The target is a type II toxin-antitoxin system HigB family toxin from Bacteroidota.

Target sequence: MIIVNQRLVDEFSFKNASTRRSLATWRKITEEAIWKKKLDVIKSFPNAKMLANNRARFEIIHNKFRLIGQIYYDQKIVEIRFIGTHNEYDKIDPSTV

Starting minibinder sequence: QISEEFKRVLRIFLRILRRLLKSKFFSKRQKRQIRIAIEFIKNILKNRNGKNREELEKLAIRLMISIIELLIREAIEKRRQ

The two are predicted to dock like this:
Amino acid sequence: MIIVNQRLVDEFSFKNASTRRSLATWRKITEEAIWKKKLDVIKSFPNAKMLANNRARFEIIHNKFRLIGQIYYDQKIVEIRFIGTHNEYDKIDPSTV
Amino acid sequence: QISEEFKRVLRIFLRILRRLLKSKFFSKRQKRQIRIAIEFIKNILKNRNGKNREELEKLAIRLMISIIELLIREAIEKRRQ
């Protein structure tokens, strides 16, 4: 998959050094994958949750941080919509970010 | 409806992406991503009508920005070598 808006992940990992390895792993798995359907996302990330509007929530460092990507299956693109702590995630609408 | 000016920008970007594939500067992983980007831009230039067209055009702009950011990062890294 191509990752669009990677800057959000890069900025977050700079501010949160503990996330750098986990976010690099997430990036590598995602860039190496081709997701054609929701099941393919779950095969890459078994703890991912599929959301409305072709979005997925990913866990970073277990449940400490959450990343939302919008998936364009036909275009092989995932766009970063949100990355933050569990508490920050609880305050946003995952379908509209 | 894609404007003729936007089509020209996309064609220029497509030429840049094709040159990047020939470079030894990028990893195998990065070249795979450049190939996916090429296919996406080609499909936009073929101009398929539909409600998703405007969203896909905005996505193409964000993709071009993301690739430019990648190029800048790689240029900074190479200056240190």

All structures and all changes in binding described here are computational predictions, and none has been checked by experiment.

## Design 1: Q33N/L59Y/R62Y

The starting minibinder is the first parent sequence. Its Q33 touches target I2 and hydrogen-bonds to target E31, L59 rests on target V4, Y72 and I77, and R62 forms a salt bridge with target E79. The triple mutant is a far poorer predicted binder and is dropped. It has no reliable bound pose, so contacts cannot show which mutation is responsible.

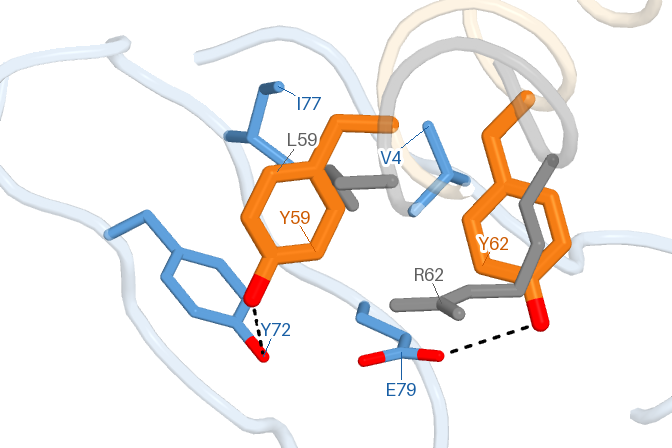
L59Y and R62Y near target V4, Y72, I77 and E79, with old side chains gray, new ones orange and target residues blue. In every panel, a dashed line is a polar contact in that particular model; the text follows the consensus of the predictions, so the two can differ.

## Design 2: Q33F

Binder Q33, which contacts target I2 and E31, becomes phenylalanine. The design is about as likely to bind, by the model, and the parent sequence stays. F33 keeps the contact with target I2 but loses the hydrogen bond to E31, suggesting that this bond is dispensable.

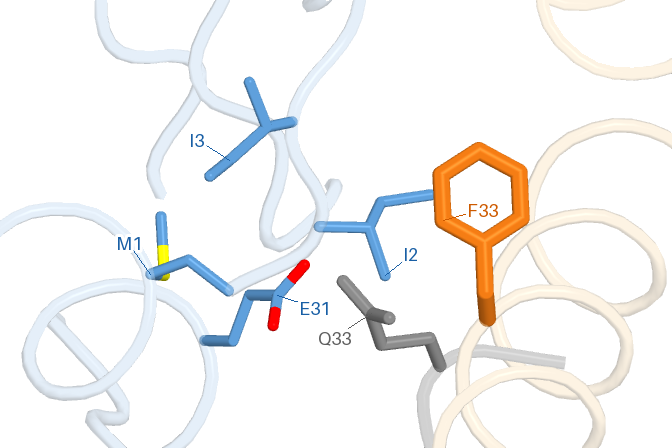
Q33F beside target M1, I2, I3 and E31.

## Design 3: R29T

In binder helix 2, R29 forms a salt bridge with target E31 but also lies near the positive target R27. Threonine gives a better predicted binder, and R29T is carried forward. T29 still touches target E31, and binder Q33 gains a hydrogen bond to the backbone of target M1. Removing the repulsion between arginines may outweigh the lost salt bridge.

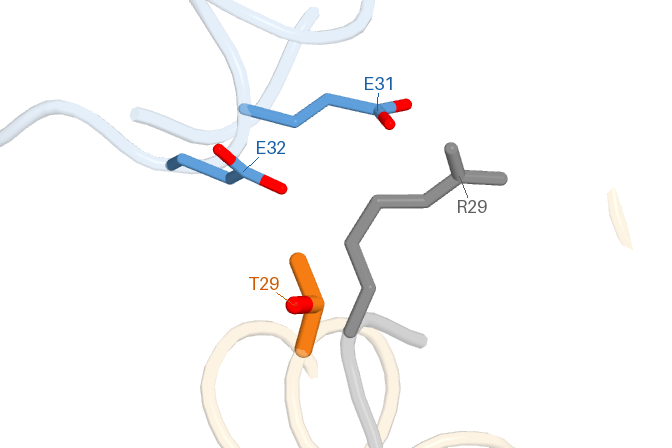
R29T beside target E31 and E32.

## Design 4: E69K

This mutation reverses the charge of binder E69, the helix 3 salt-bridge partner of target R7. By the model, the design is less likely to bind, and it is set aside. K69 only grazes target R7, and the hydrogen bond from binder S66 moves from the backbone of target N5 to that of I3. A positive charge facing arginine is probably unfavorable.

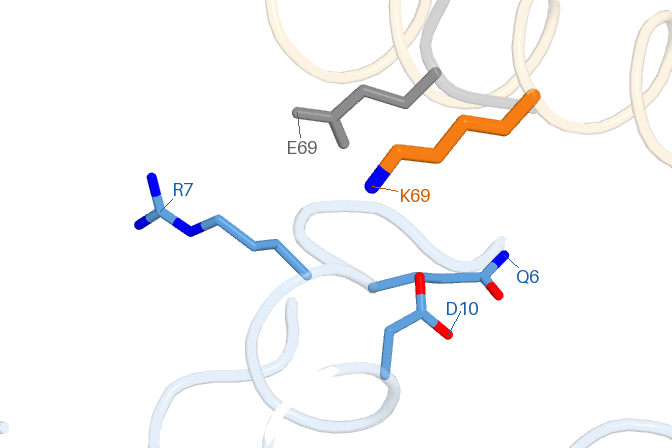
E69K near target Q6, R7 and D10.

## Design 5: I36T/F40W

In binder helix 2, I36 lies against target I2 and K76, and F40 against target Q75 and I77. Changing both yields a much poorer predicted binder, so the parent sequence stands. No dependable pose emerges. Tryptophan may be too bulky here, but its effect cannot be separated from that of threonine.

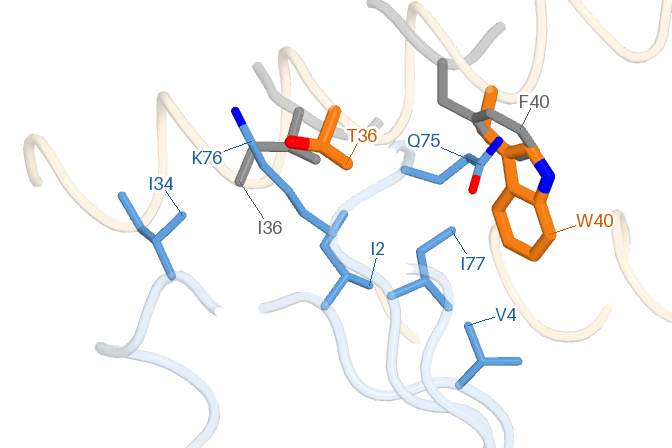
I36T and F40W among target I2, V4, I34, Q75, K76 and I77.

## Design 6: A37L/E69D/L70A

Binder A37 just reaches target I2, E69 pairs with target R7, and L70 has no stable target contact. The result is a comparable predicted binder and is not kept. L37 now leans on target I2, while the shorter D69 loses the salt bridge and A70 makes no lasting contact. Either gain and loss cancel, or losing this bridge matters less than reversing its charge.

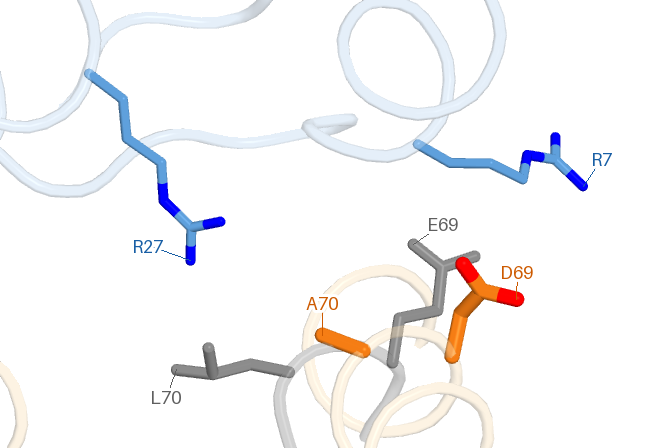
E69D and L70A with target R7 and R27.

## Design 7: L70W

Binder L70, which has no consistent target partner, becomes tryptophan. This design is more likely to bind, by the model, and becomes the parent sequence. W70 only brushes target R27. An indole ring can interact favorably with arginine, but so slight a contact does not fully explain the gain.

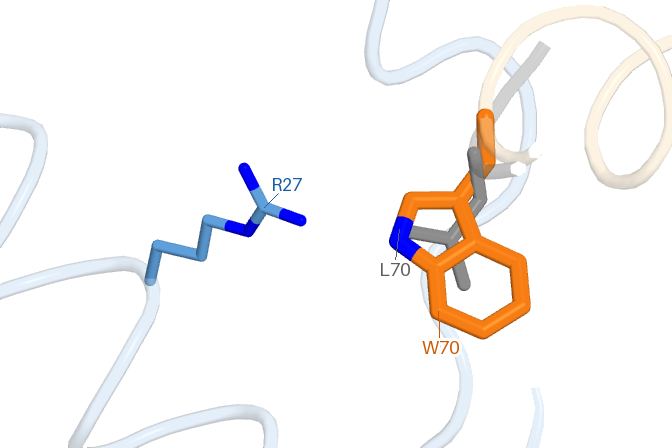
L70W near target R27.

## Design 8: A37G/E55D/L63N

Binder A37 grazes target I2, E55 lies against target Y72, and L63 rests on target V4. With all three mutated, the design is a far poorer predicted binder and is discarded. The pose shifts, and binder R32 loses its hydrogen bonds to the backbone of target E31 and E32. G37 makes no stable contact, D55 hardly reaches target Y72, and N63 stays on target V4. A polar amide on valine and a helix-loosening glycine are both plausible causes.

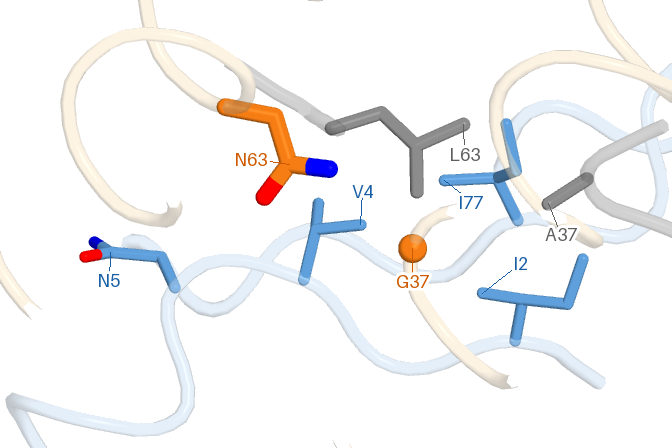
L63N and A37G with target I2, V4, N5 and I77.

## Design 9: I2M/I36D/R73E

The binder's own I2 is a loop residue with no regular target contact. Its I36 touches target I2 and K76, and its R73 forms a salt bridge with target D10. The combination is a better predicted binder, and all three mutations are kept. D36 gives up target I2 but forms a salt bridge with target K76. M2 remains uninvolved, and E73 places a like charge near target D10. The new bridge is the likeliest benefit, although it is not tested alone.

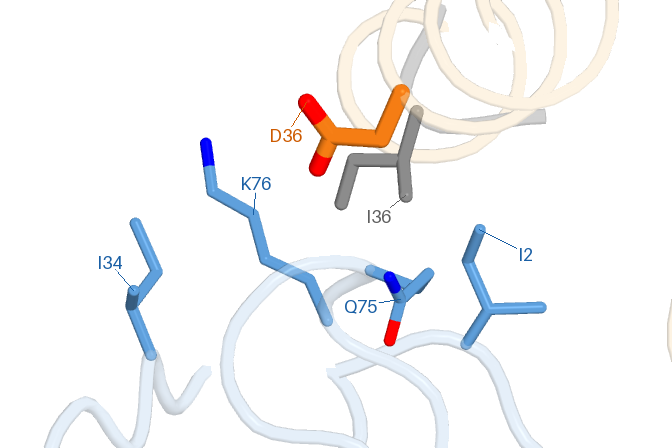
I36D among target I2, I34, Q75 and K76.

## Design 10: F40L

Leucine replaces binder F40, whose ring covers target Q75 and I77. The design is much less likely to bind, by the model, so F40 stays. L40 reaches target Q75 but no longer I77, and binder S66 loses contact with target V4. The smaller side chain apparently cannot span this surface as phenylalanine does.

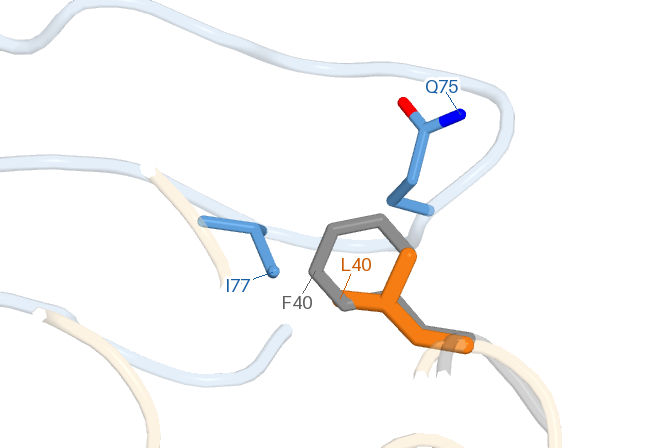
F40L beside target Q75 and I77.

## Design 11: L59Q/E69D

Binder L59 sits against target Y72 and I77, and E69 bridges to target R7. The double mutant is a far poorer predicted binder and is not adopted. It cannot be placed reliably on the target. Since E69D is tolerated in design 6, albeit with other mutations, suspicion falls on the polar glutamine at a hydrophobic contact.

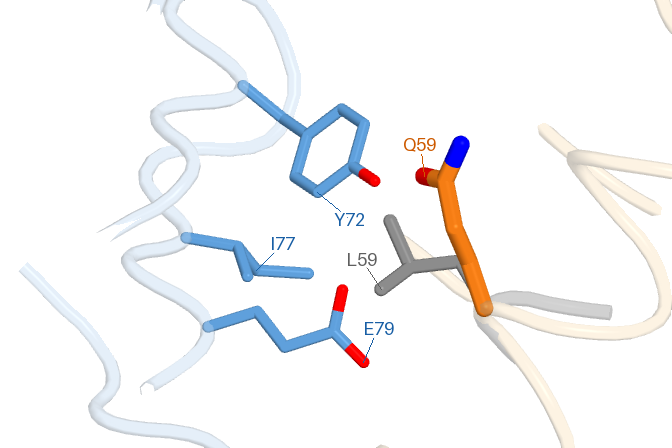
L59Q near target Y72, I77 and E79.

## Design 12: L56Q/L59G/S66I

Along binder helix 3, L56 contacts target Q75, L59 contacts target Y72 and I77, and S66 touches target V4 while hydrogen-bonding to the backbone of target N5. By the model, this design is far less likely to bind, leaving the parent sequence unchanged. There is no trustworthy pose to inspect. Losing either leucine or the serine hydroxyl could contribute.

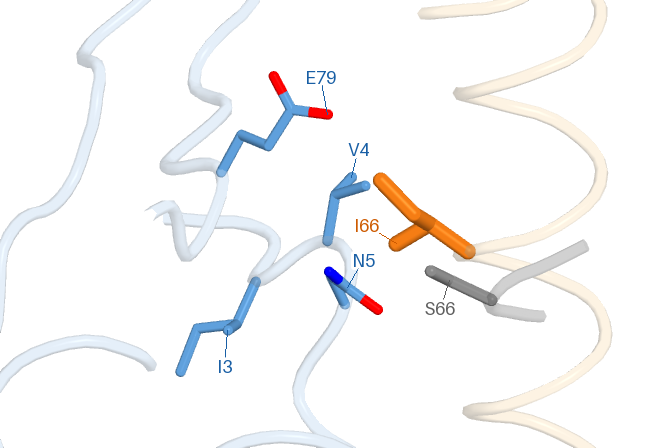
S66I with target I3, V4, N5 and E79, the variant laid onto the earlier design's pose.

## Design 13: D36N/A37L/L63E

Binder D36 pairs with target K76, A37 just reaches target I2, and L63 lies on target V4. These mutations give a much poorer predicted binder and are dropped. The binder docks differently: N36 hydrogen-bonds to target Q6 and the backbone of target I3, L37 has no stable partner, and E63 touches target V4. The lost salt bridge and a charge against valine may both disfavor the earlier pose.

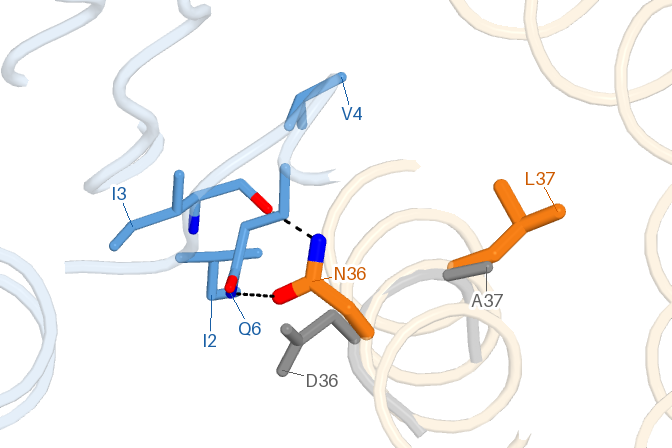
D36N and A37L with target I2, I3, V4 and Q6, the old binder laid onto the new pose.

## Design 14: I67M/E73A

Binder I67 makes no persistent target contact, while E73 is close to the similarly charged target D10. The double mutant is more likely to bind, by the model, and becomes the parent sequence. Neither M67 nor A73 holds a target contact. Relief of repulsion is possible, as is an indirect effect of methionine, and the contacts do not distinguish them.

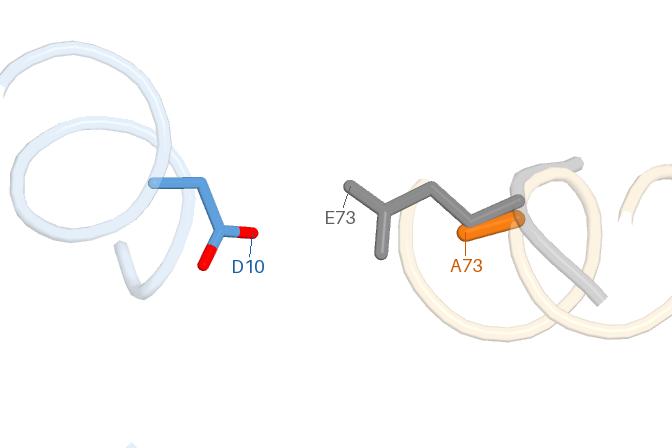
E73A near target D10.

## Design 15: R32Y/D36E/L56N

Binder R32 hydrogen-bonds to the backbone of target E31 and E32 and touches target I34. Binder D36 pairs with target K76, and L56 here rests on target Y72. The design is a far poorer predicted binder and is not kept. Y32 retains target I34 but loses the backbone bonds, E36 preserves the salt bridge and adds target I2, and N56 trades its packing for a hydrogen bond to target Q75. The losses at 32 and 56 seem the likelier causes.

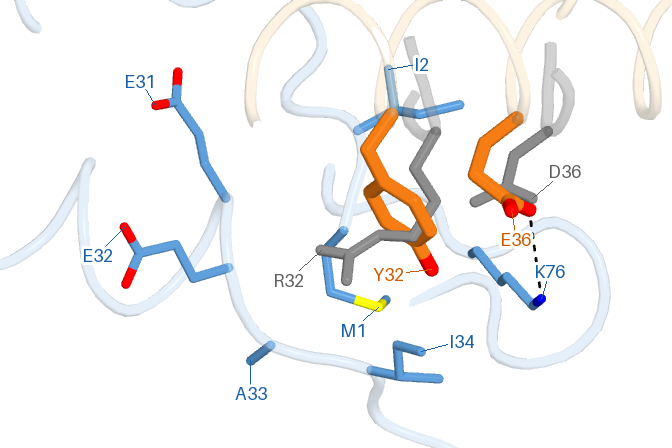
R32Y and D36E with target M1, I2, E31, E32, A33, I34 and K76.

## Design 16: S23N/K46A/A73E

None of binder S23, K46 and A73 consistently touches the target. The mutant is about equally likely to bind, by the model, and the parent sequence is retained. N23 and A46 gain no contacts, and E73 again lies near target D10. Unless the other mutations compensate, that repulsion costs little, which weakens the case for crediting E73A in design 14.

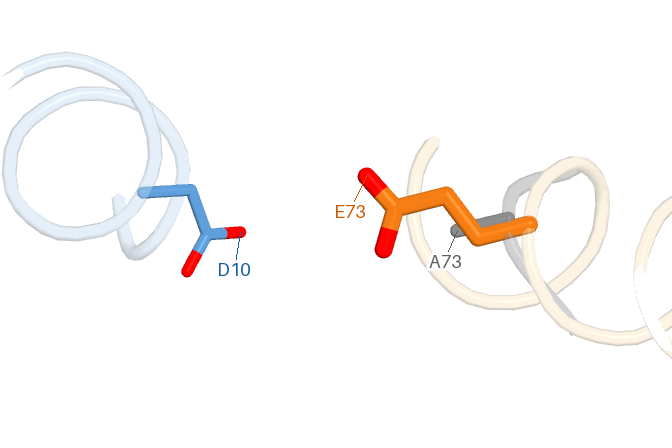
A73E near target D10.

## Design 17: R62L

Binder R62 forms a salt bridge with target E79 while lying close to the positive target R81. Leucine makes a poorer predicted binder, so arginine stays. L62 touches target V4 and E79 but cannot pair with the acid. Here the salt bridge appears to be worth more than the added packing and relief from repulsion.

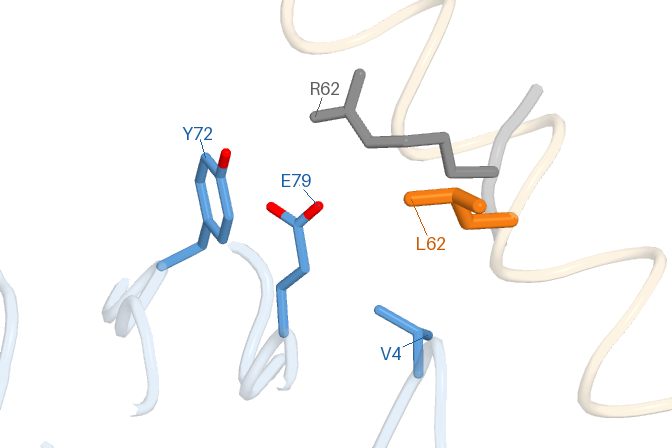
R62L among target V4, Y72 and E79.

## Design 18: S27T

Binder S27 is a loop residue with no stable target contact. Threonine gives an essentially equivalent predicted binder and is not carried forward. T27 also stays off the target, which probably explains why the extra methyl group matters so little.

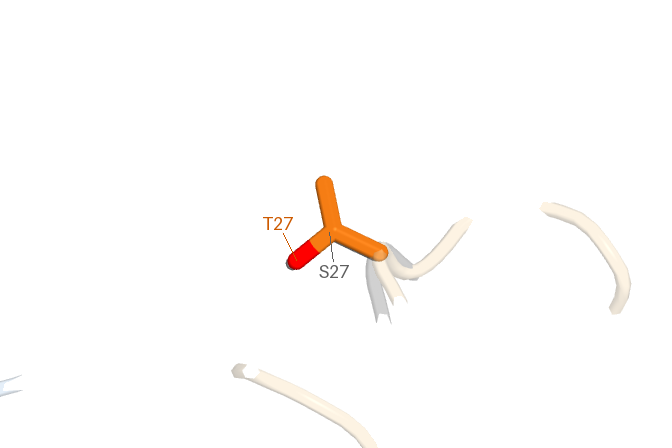
S27T, with no target residue close enough to be drawn.

## The resulting binder

The best overall is design 14, which differs from the start by I2M/R29T/I36D/I67M/L70W/R73A. It is a far better predicted binder than the starting sequence, and its interface is modelled with confidence.

Final sequence: QMSEEFKRVLRIFLRILRRLLKSKFFSKTQKRQIRDAIEFIKNILKNRNGKNREELEKLAIRLMISMIEWLIAEAIEKRRQ

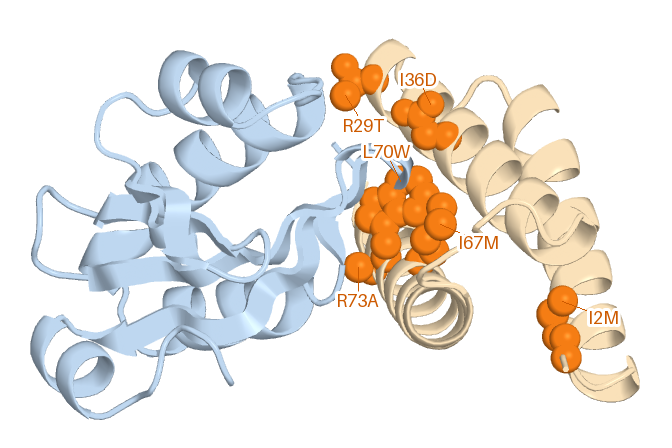
The whole final complex, with the target pale blue, the binder pale orange and side chains that differ from the start as orange spheres.

## What the predictions favor

The predictions favor a hydrophobic center, supplied by binder helices 2 and 3, over target V4, Y72 and I77. The clearest preference is for phenylalanine at binder position 40, where even leucine is very costly. Leucines at 56, 59 and 63 complete this surface. Polar or glycine replacements there all fare badly, although each comes with other mutations.

Around that center, the favored binder matches the target's charges: aspartate at 36 for target K76, arginine at 62 for target E79, and an acid rather than lysine at 69 for target R7. It also keeps R32 and S66 for hydrogen bonds to the target backbone, though neither is tested alone. Near target R27, single mutations favor threonine over arginine at binder position 29 and tryptophan over leucine at 70.

Binder positions 27, 33 and 73 appear more forgiving. The changes to avoid, by these predictions, are shrinking F40, making the central leucines polar, giving up the salt bridge to target E79, and placing positive charge beside target R7 or R27.